# Designing a minibinder for a peroxiredoxin

The target is a thioredoxin-dependent peroxiredoxin from Porticoccaceae.

Target sequence: MKVLSTFFASIVFASMNVLADSSTIAESSTGTSALTKGTTIPAVSMTSVNGDQVDLSNFSKTPTIAIFYRGGWCPYCNRHLSAIQGIKDELREMGYQIVAISPDKVDELKRTSEGQQLDYQLLSDSKGDAARAFGIAFDAAKEYKPKYGERVVGMLENASGETHHQLPVPSVFILKNGKVEYSYSNPDYTVRLSADELLEAAKANR

Starting binder sequence: DDDDDDLSDDDEAEIKKDVLQMLDFFRRFMKKDDNGKGNEEDAAAVFALMMGGDDAKFKKRYKLFMKLVKEHN

This is the structural model for those sequences.
Amino acid sequence: MKVLSTFFASIVFASMNVLADSSTIAESSTGTSALTKGTTIPAVSMTSVNGDQVDLSNFSKTPTIAIFYRGGWCPYCNRHLSAIQGIKDELREMGYQIVAISPDKVDELKRTSEGQQLDYQLLSDSKGDAARAFGIAFDAAKEYKPKYGERVVGMLENASGETHHQLPVPSVFILKNGKVEYSYSNPDYTVRLSADELLEAAKANR
Amino acid sequence: DDDDDDLSDDDEAEIKKDVLQMLDFFRRFMKKDDNGKGNEEDAAAVFALMMGGDDAKFKKRYKLFMKLVKEHN
């Protein structure tokens, strides 16, 4: 004679409100939503020119100016990085360190640093983790393939050494005391926060 | 009315620097087809991604870049 097994009451699983990291990317550069003042600095890892992993939340315990750019293949980006080089000593005197972040692989960072004669740190966000965490990543293949065709995809992959097609909207953040203290982001990649505007923002957030 | 020389010497130097950087990137990263024939379409697409906009400097950069791609490929 079979005994029916006792069926215990259904466990109601509470929906886990896993706050997915805001890692969904915008479909276009104008659809991004950069982190704003008061936001906690995300924990993200990037690669130094020496191949070492650098954790941005740990790195930014020192006041940090973080410059996100498209890559060393972008002349607008290179001019901006060179302009920042011209004011780096004044920023450092205020207590800031400077990092510039792009999806470029390490070899491209070295070319950019040498070519623009930069002596502040460049970090590789080749997988796009930092750009996504800062809310500035967009799907560049989706934005650019309709305009320019399939060839743009190959360029993006060759620059990063990865198979994704994400780019950051050019942005500048001031990171201090575990928080974003200043945020500039402009989907028009031909426009940058000027060196003078950055000096003003750095002074105001000292 | 077709005066391509309305730019200053500083603007001309900027244009040349931009084009040489873009050409260096293009040569390193863009796959050539077997006969080089796809290079012009690739160059136009890459240029558009690098240097969006439509000002007078854009047009001069584009002309010079495409000229150098044709001459060196």

All structures and binding outcomes described here are computed, not measured.

## Around the target's Trp73

What happens when the binder has leucine in place of Phe25, which touches the target's Trp73 and Met155, and valine in place of Ala45, which touches the target's Tyr148 and Arg151? Predicted binding is reduced, and the starting design remains the running best. No reliable bound arrangement emerges, so contacts cannot explain the loss.

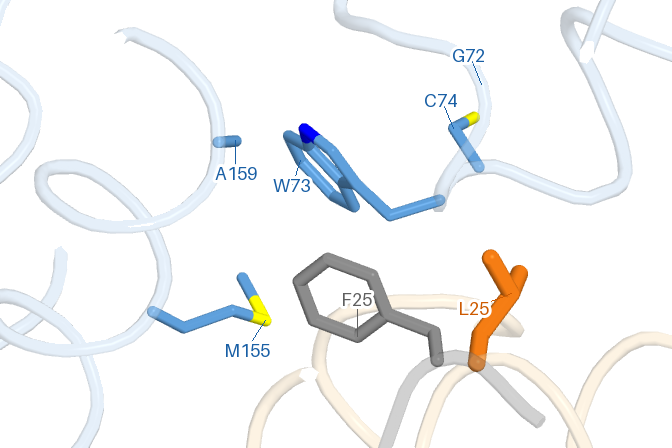
Leucine in place of binder Phe25 near target Trp73 and Met155, with the old side chain gray, the new one orange and target residues blue. Throughout, dashed lines are the polar contacts of just the one model drawn; some don't hold up in repeat predictions, and the text doesn't count them.

How about lysine in place of that same Phe25, with aspartate in place of Glu41, a salt-bridge partner of target Arg151? Again, predicted binding is reduced. Lys25 meets target Gly72 and Trp73 but misses Met155, and Asp41 makes no lasting contact. Lysine probably suits this nonpolar patch poorly, and aspartate may be too short for the bridge.

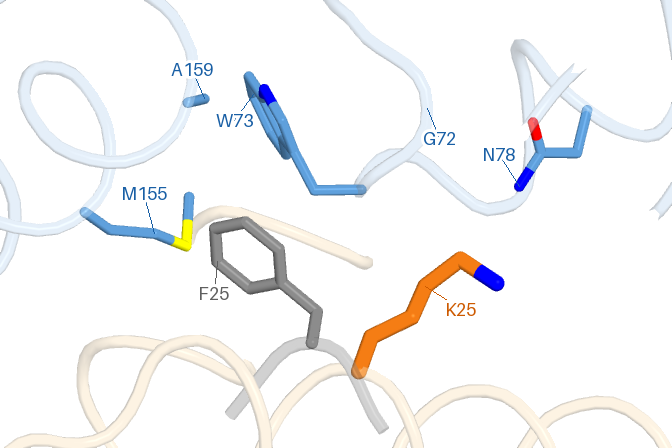
Lysine in place of binder Phe25, with target Gly72, Trp73 and Met155.

## Along the binder's first helix

What follows from glutamate in place of Asp18, which touches target Pro75 and pairs with target Arg79, plus proline in place of Gly53, a loop residue without steady target contact? Predicted binding is improved, and both edits enter the running best. Glu18 keeps the salt bridge but leaves Pro75, while Pro53 stays unengaged. Binder Met51 gains a backbone hydrogen bond with target Tyr76, although binder Glu14 loses its bridge to Arg79. A longer acid or a stiffer loop may seat the binder better.

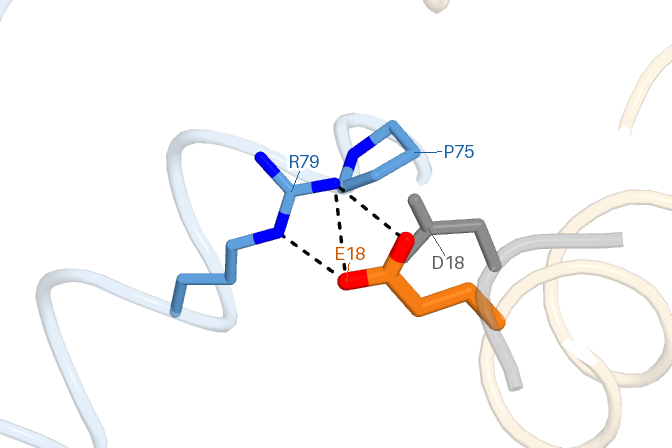
Glutamate in place of binder Asp18, with target Pro75 and Arg79.

Binder Arg28 forms a salt bridge with target Glu108 while lying against the like-charged Arg111, and binder Phe29 touches target Glu108, Met155, Asn158 and Ala159. What comes of asparagine in place of Arg28 and tyrosine in place of Phe29? Predicted binding is sharply reduced. Asn28 retains only Arg111, and Tyr29 lies against target Gly154, Met155 and Asn158. The missing salt bridge is a plausible cause, though the two edits are not separated.

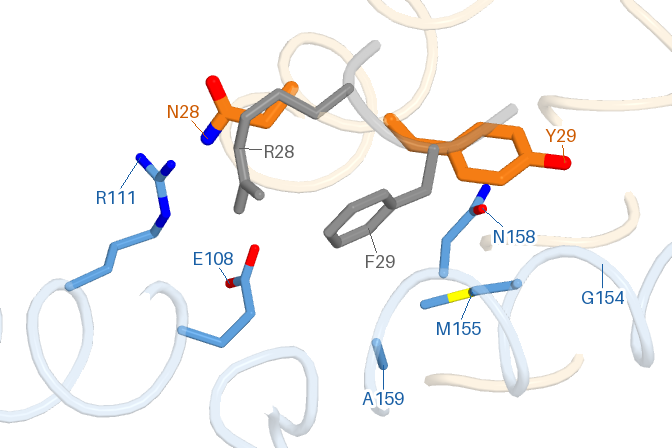
Asparagine and tyrosine in place of binder Arg28 and Phe29, with target Glu108, Arg111 and Asn158.

What if we see tryptophan in place of Glu18, the partner of target Arg79, and isoleucine in place of Met22, which rests on target Pro75? The result is greatly reduced predicted binding. Trp18 spreads over target Pro75, Tyr76 and Arg79, Ile22 still meets Pro75, and binder Glu14 recovers its bridge. The added surface apparently cannot make up for losing the acid, the flexible methionine, or both.

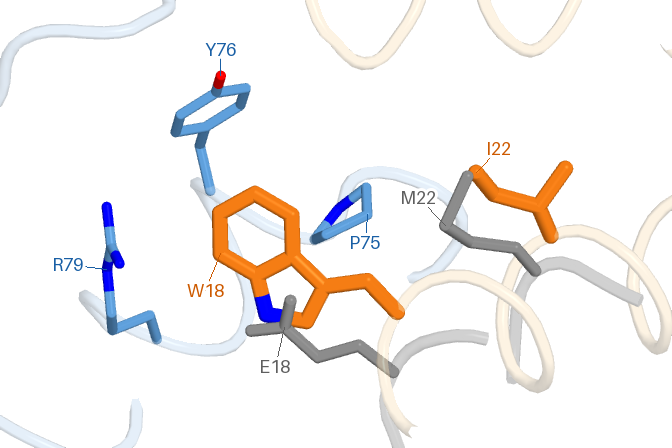
Tryptophan and isoleucine in place of binder Glu18 and Met22, with target Pro75, Tyr76 and Arg79.

## The target loop bearing Arg70 and Trp73

In the running best, Gln21 hydrogen-bonds to target Gln116 and Met50 leans on target Trp73. How does a design fare with leucine in place of Gln21 and aspartate in place of Met50? Its predicted binding is much reduced. The model cannot place the binder with confidence, so the new contacts are unknown. On chemical grounds, removing a hydrogen bond and burying a charge beside tryptophan could each be costly.

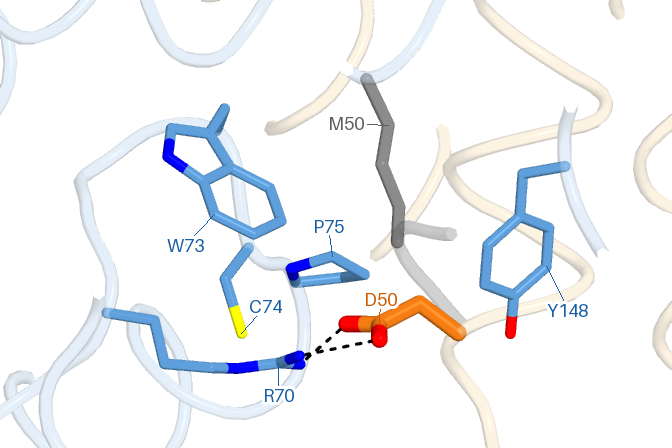
Aspartate in place of binder Met50, with target Arg70, Trp73 and Pro75.

And leucine in place of Met50, alongside tyrosine in place of Arg28, the partner of target Glu108? Here too predicted binding is strongly reduced, with no dependable complex to inspect. Tyrosine cannot supply arginine's charge, which may matter, but the leucine could also contribute.

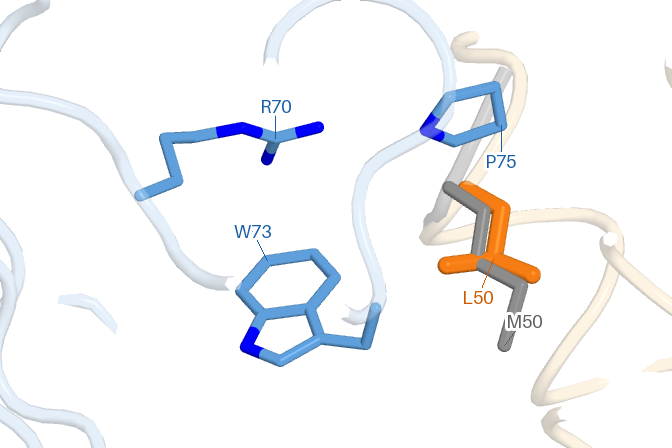
Leucine in place of binder Met50, with target Arg70, Trp73 and Pro75.

Binder Leu49 nestles among target Tyr144, Tyr148 and Val152, with backbone hydrogen bonds to target Arg70 and Tyr189. What is the effect of alanine in place of Leu49, with threonine in place of Asn39, a loop residue lacking a steady partner? Predicted binding is reduced. Ala49 keeps Arg70 and Tyr148 and meets target Met155, but loses Tyr144, Val152 and Tyr189, while Thr39 remains unengaged. A methyl group probably underfills the space that leucine occupies.

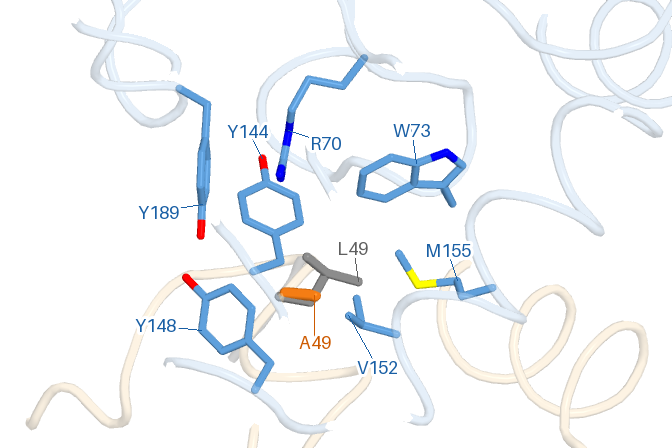
Alanine in place of binder Leu49, with target Arg70, Tyr144, Tyr148 and Val152.

What about phenylalanine in place of Glu18, which bridges to target Arg79, and methionine in place of Phe25, which spans target Trp73 and Met155? This pair leaves predicted binding greatly reduced. Phe18 touches Arg79 without balancing its charge, and Met25, like the earlier lysine, meets target Gly72 and Trp73 but not Met155. Either loss could be responsible.

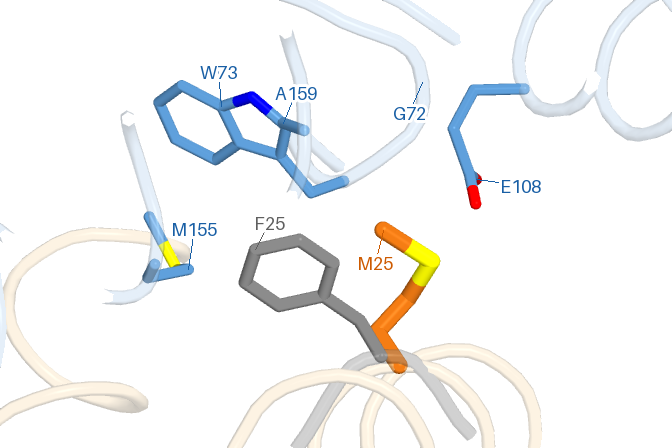
Methionine in place of binder Phe25, with target Gly72, Trp73 and Met155.

## The target surface from Tyr148 to Ala159

Binder Ala45 now touches target Tyr148 and Val152, while binder Gly38 sits in a loop without steady target contact. Where do asparagine in place of Ala45 and phenylalanine in place of Gly38 lead? They give improved predicted binding, and both are carried forward. Asn45 rests against Tyr148 and hydrogen-bonds to its backbone, and binder Met50 gains a backbone bond to target Arg70. Phe38 finds no partner, so the new bonds offer a possible explanation, though neither edit is tested alone.

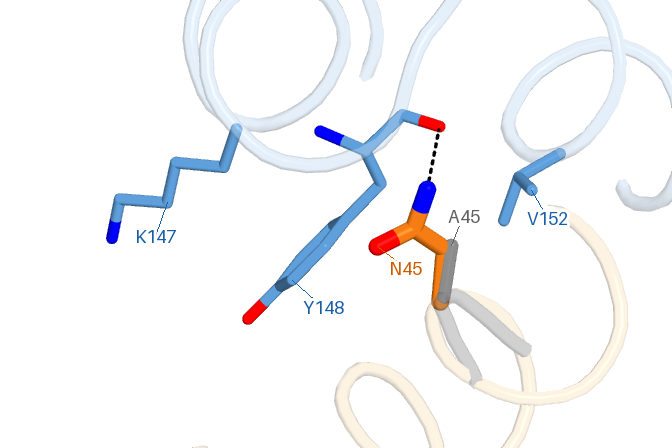
Asparagine in place of binder Ala45, with target Tyr148 and Val152.

What does tyrosine in place of Phe29, beside target Glu108, Met155, Asn158 and Ala159, do when paired with proline in place of Asp9, a first-helix residue with no regular contact? Predicted binding is essentially unchanged, and neither edit is kept. Tyr29 hydrogen-bonds to Glu108 but gives up Met155 and Ala159, perhaps an even trade, and Pro9 stays unengaged. This suggests that the earlier tyrosine design suffers mainly from losing Arg28.

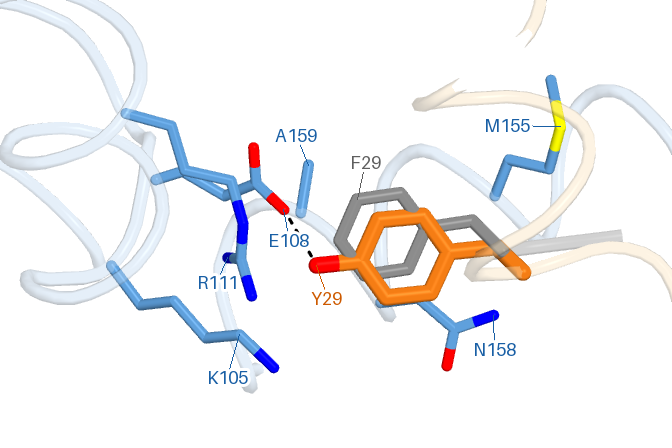
Tyrosine in place of binder Phe29, with target Glu108, Met155 and Asn158.

How does valine in place of that Phe29 compare, together with methionine in place of Ala48, which touches target Tyr148 and makes a backbone bond to target Tyr189? Predicted binding is improved, making this design the running best. Val29 retains target Met155 and Asn158, including a backbone bond to the latter. Met48 lies against Tyr148 without the Tyr189 bond, and binder Asn45 and Leu49 each lose a hydrogen bond too. However, binder Phe25 now reaches target Glu108, and binder Asp42 reaches target Val152, so a closer overall fit may outweigh those losses.

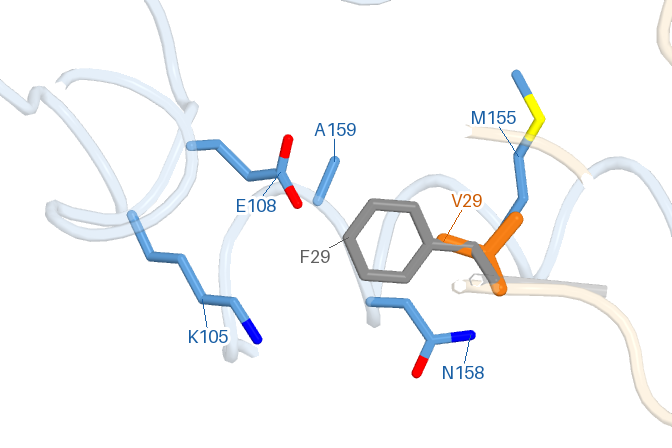
Valine in place of binder Phe29, with target Glu108, Met155 and Asn158.

Binder Asp42 also forms a salt bridge with target Arg151, and binder Asn45 touches target Tyr148 and Val152. What results from phenylalanine in place of Asp42 and tyrosine in place of Asn45? With these rings, predicted binding is reduced. Phe42 touches Arg151 and Val152 but cannot pair charges, and Tyr45 meets only Tyr148. The lost bridge or the added bulk may loosen the second helix's fit.

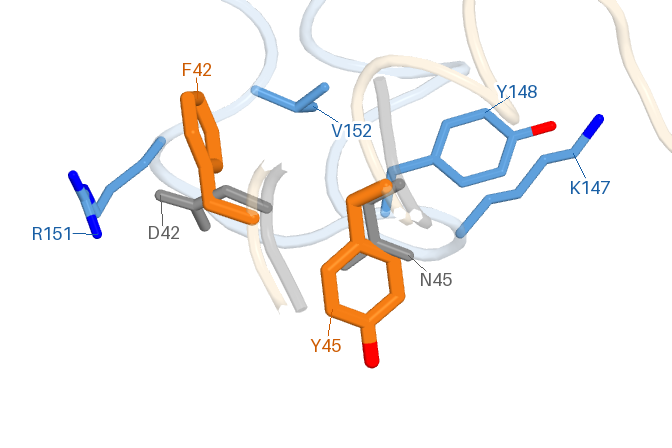
Phenylalanine and tyrosine in place of binder Asp42 and Asn45, with target Tyr148, Arg151 and Val152.

## Across the target's Trp73, Pro75 and Met155

Binder Phe25 now contacts target Trp73, Glu108, Met155 and Ala159, while binder Met50 touches Trp73 and bonds to target Arg70. What happens with glutamine in place of Phe25 and leucine in place of Met50? Predicted binding is steeply reduced. Each new residue keeps only Trp73, and binder Leu49 also loses its bond to Arg70. The aromatic ring's breadth, methionine's reach, or both seem important here.

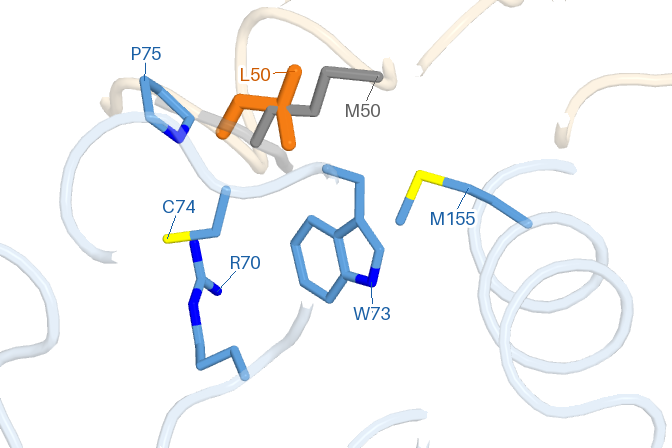
Leucine in place of binder Met50, with target Arg70, Trp73 and Met155.

What would you expect from serine in place of Met22, which covers target Pro75, and glutamate in place of Val46, which touches target Val152 and Met155? The design shows much reduced predicted binding. Ser22 makes no lasting contact, while Glu46 keeps valine's nonpolar neighbours. Withdrawing from Pro75 and pressing a charge against a hydrophobic surface are both likely penalties.

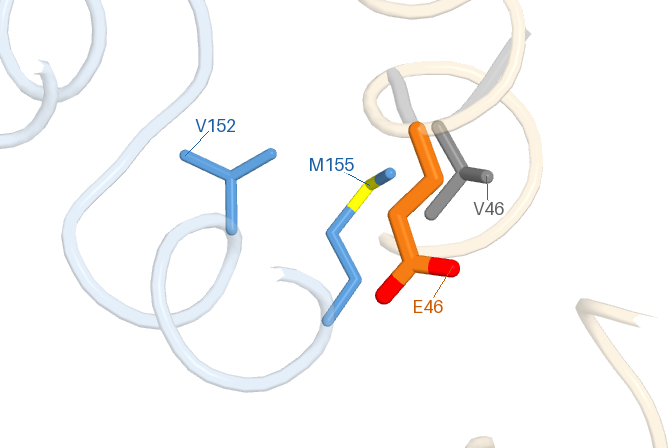
Glutamate in place of binder Val46, with target Val152 and Met155.

## The whole interface

The overall best design carries Glu18, Val29, Phe38, Asn45, Met48 and Pro53. Its predicted binding is greatly improved over the start, and its interface is modelled with confidence.

Final binder sequence: DDDDDDLSDDDEAEIKKEVLQMLDFFRRVMKKDDNGKFNEEDAANVFMLMMGPDDAKFKKRYKLFMKLVKEHN

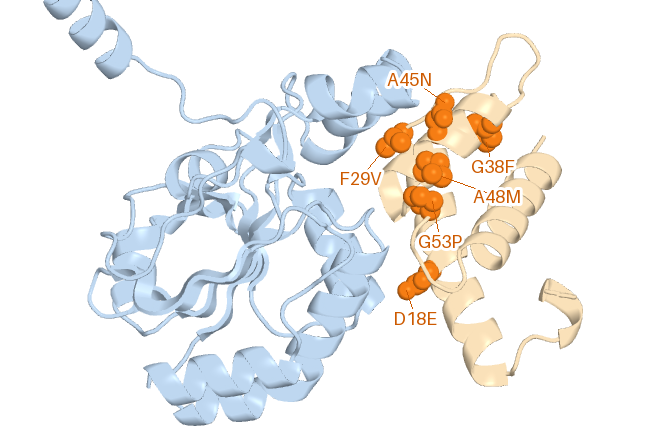
The final complex, with the target pale blue, the binder pale orange and side chains that differ from the start as orange spheres.

So what does this target want? Since edits come in pairs, preferences at single positions remain inferences. The predictions favor a nonpolar centre on the binder: Phe25 across target Trp73 and Met155, Met50 on Trp73, Met22 on target Pro75, Val46 against target Val152, and Leu49 beside target Tyr144 and Tyr148. Around it, they favor complementary charges, with binder Glu18, Arg28 and Asp42 facing target Arg79, Glu108 and Arg151, respectively. Binder position 29 does not need a ring, position 45 accommodates a modest polar side chain, and position 48 accepts methionine.

The predictions disfavor designs that replace Phe25 or Met50, shrink Met22 or Leu49, put charge into the nonpolar centre, or trade those salt bridges for aromatic bulk.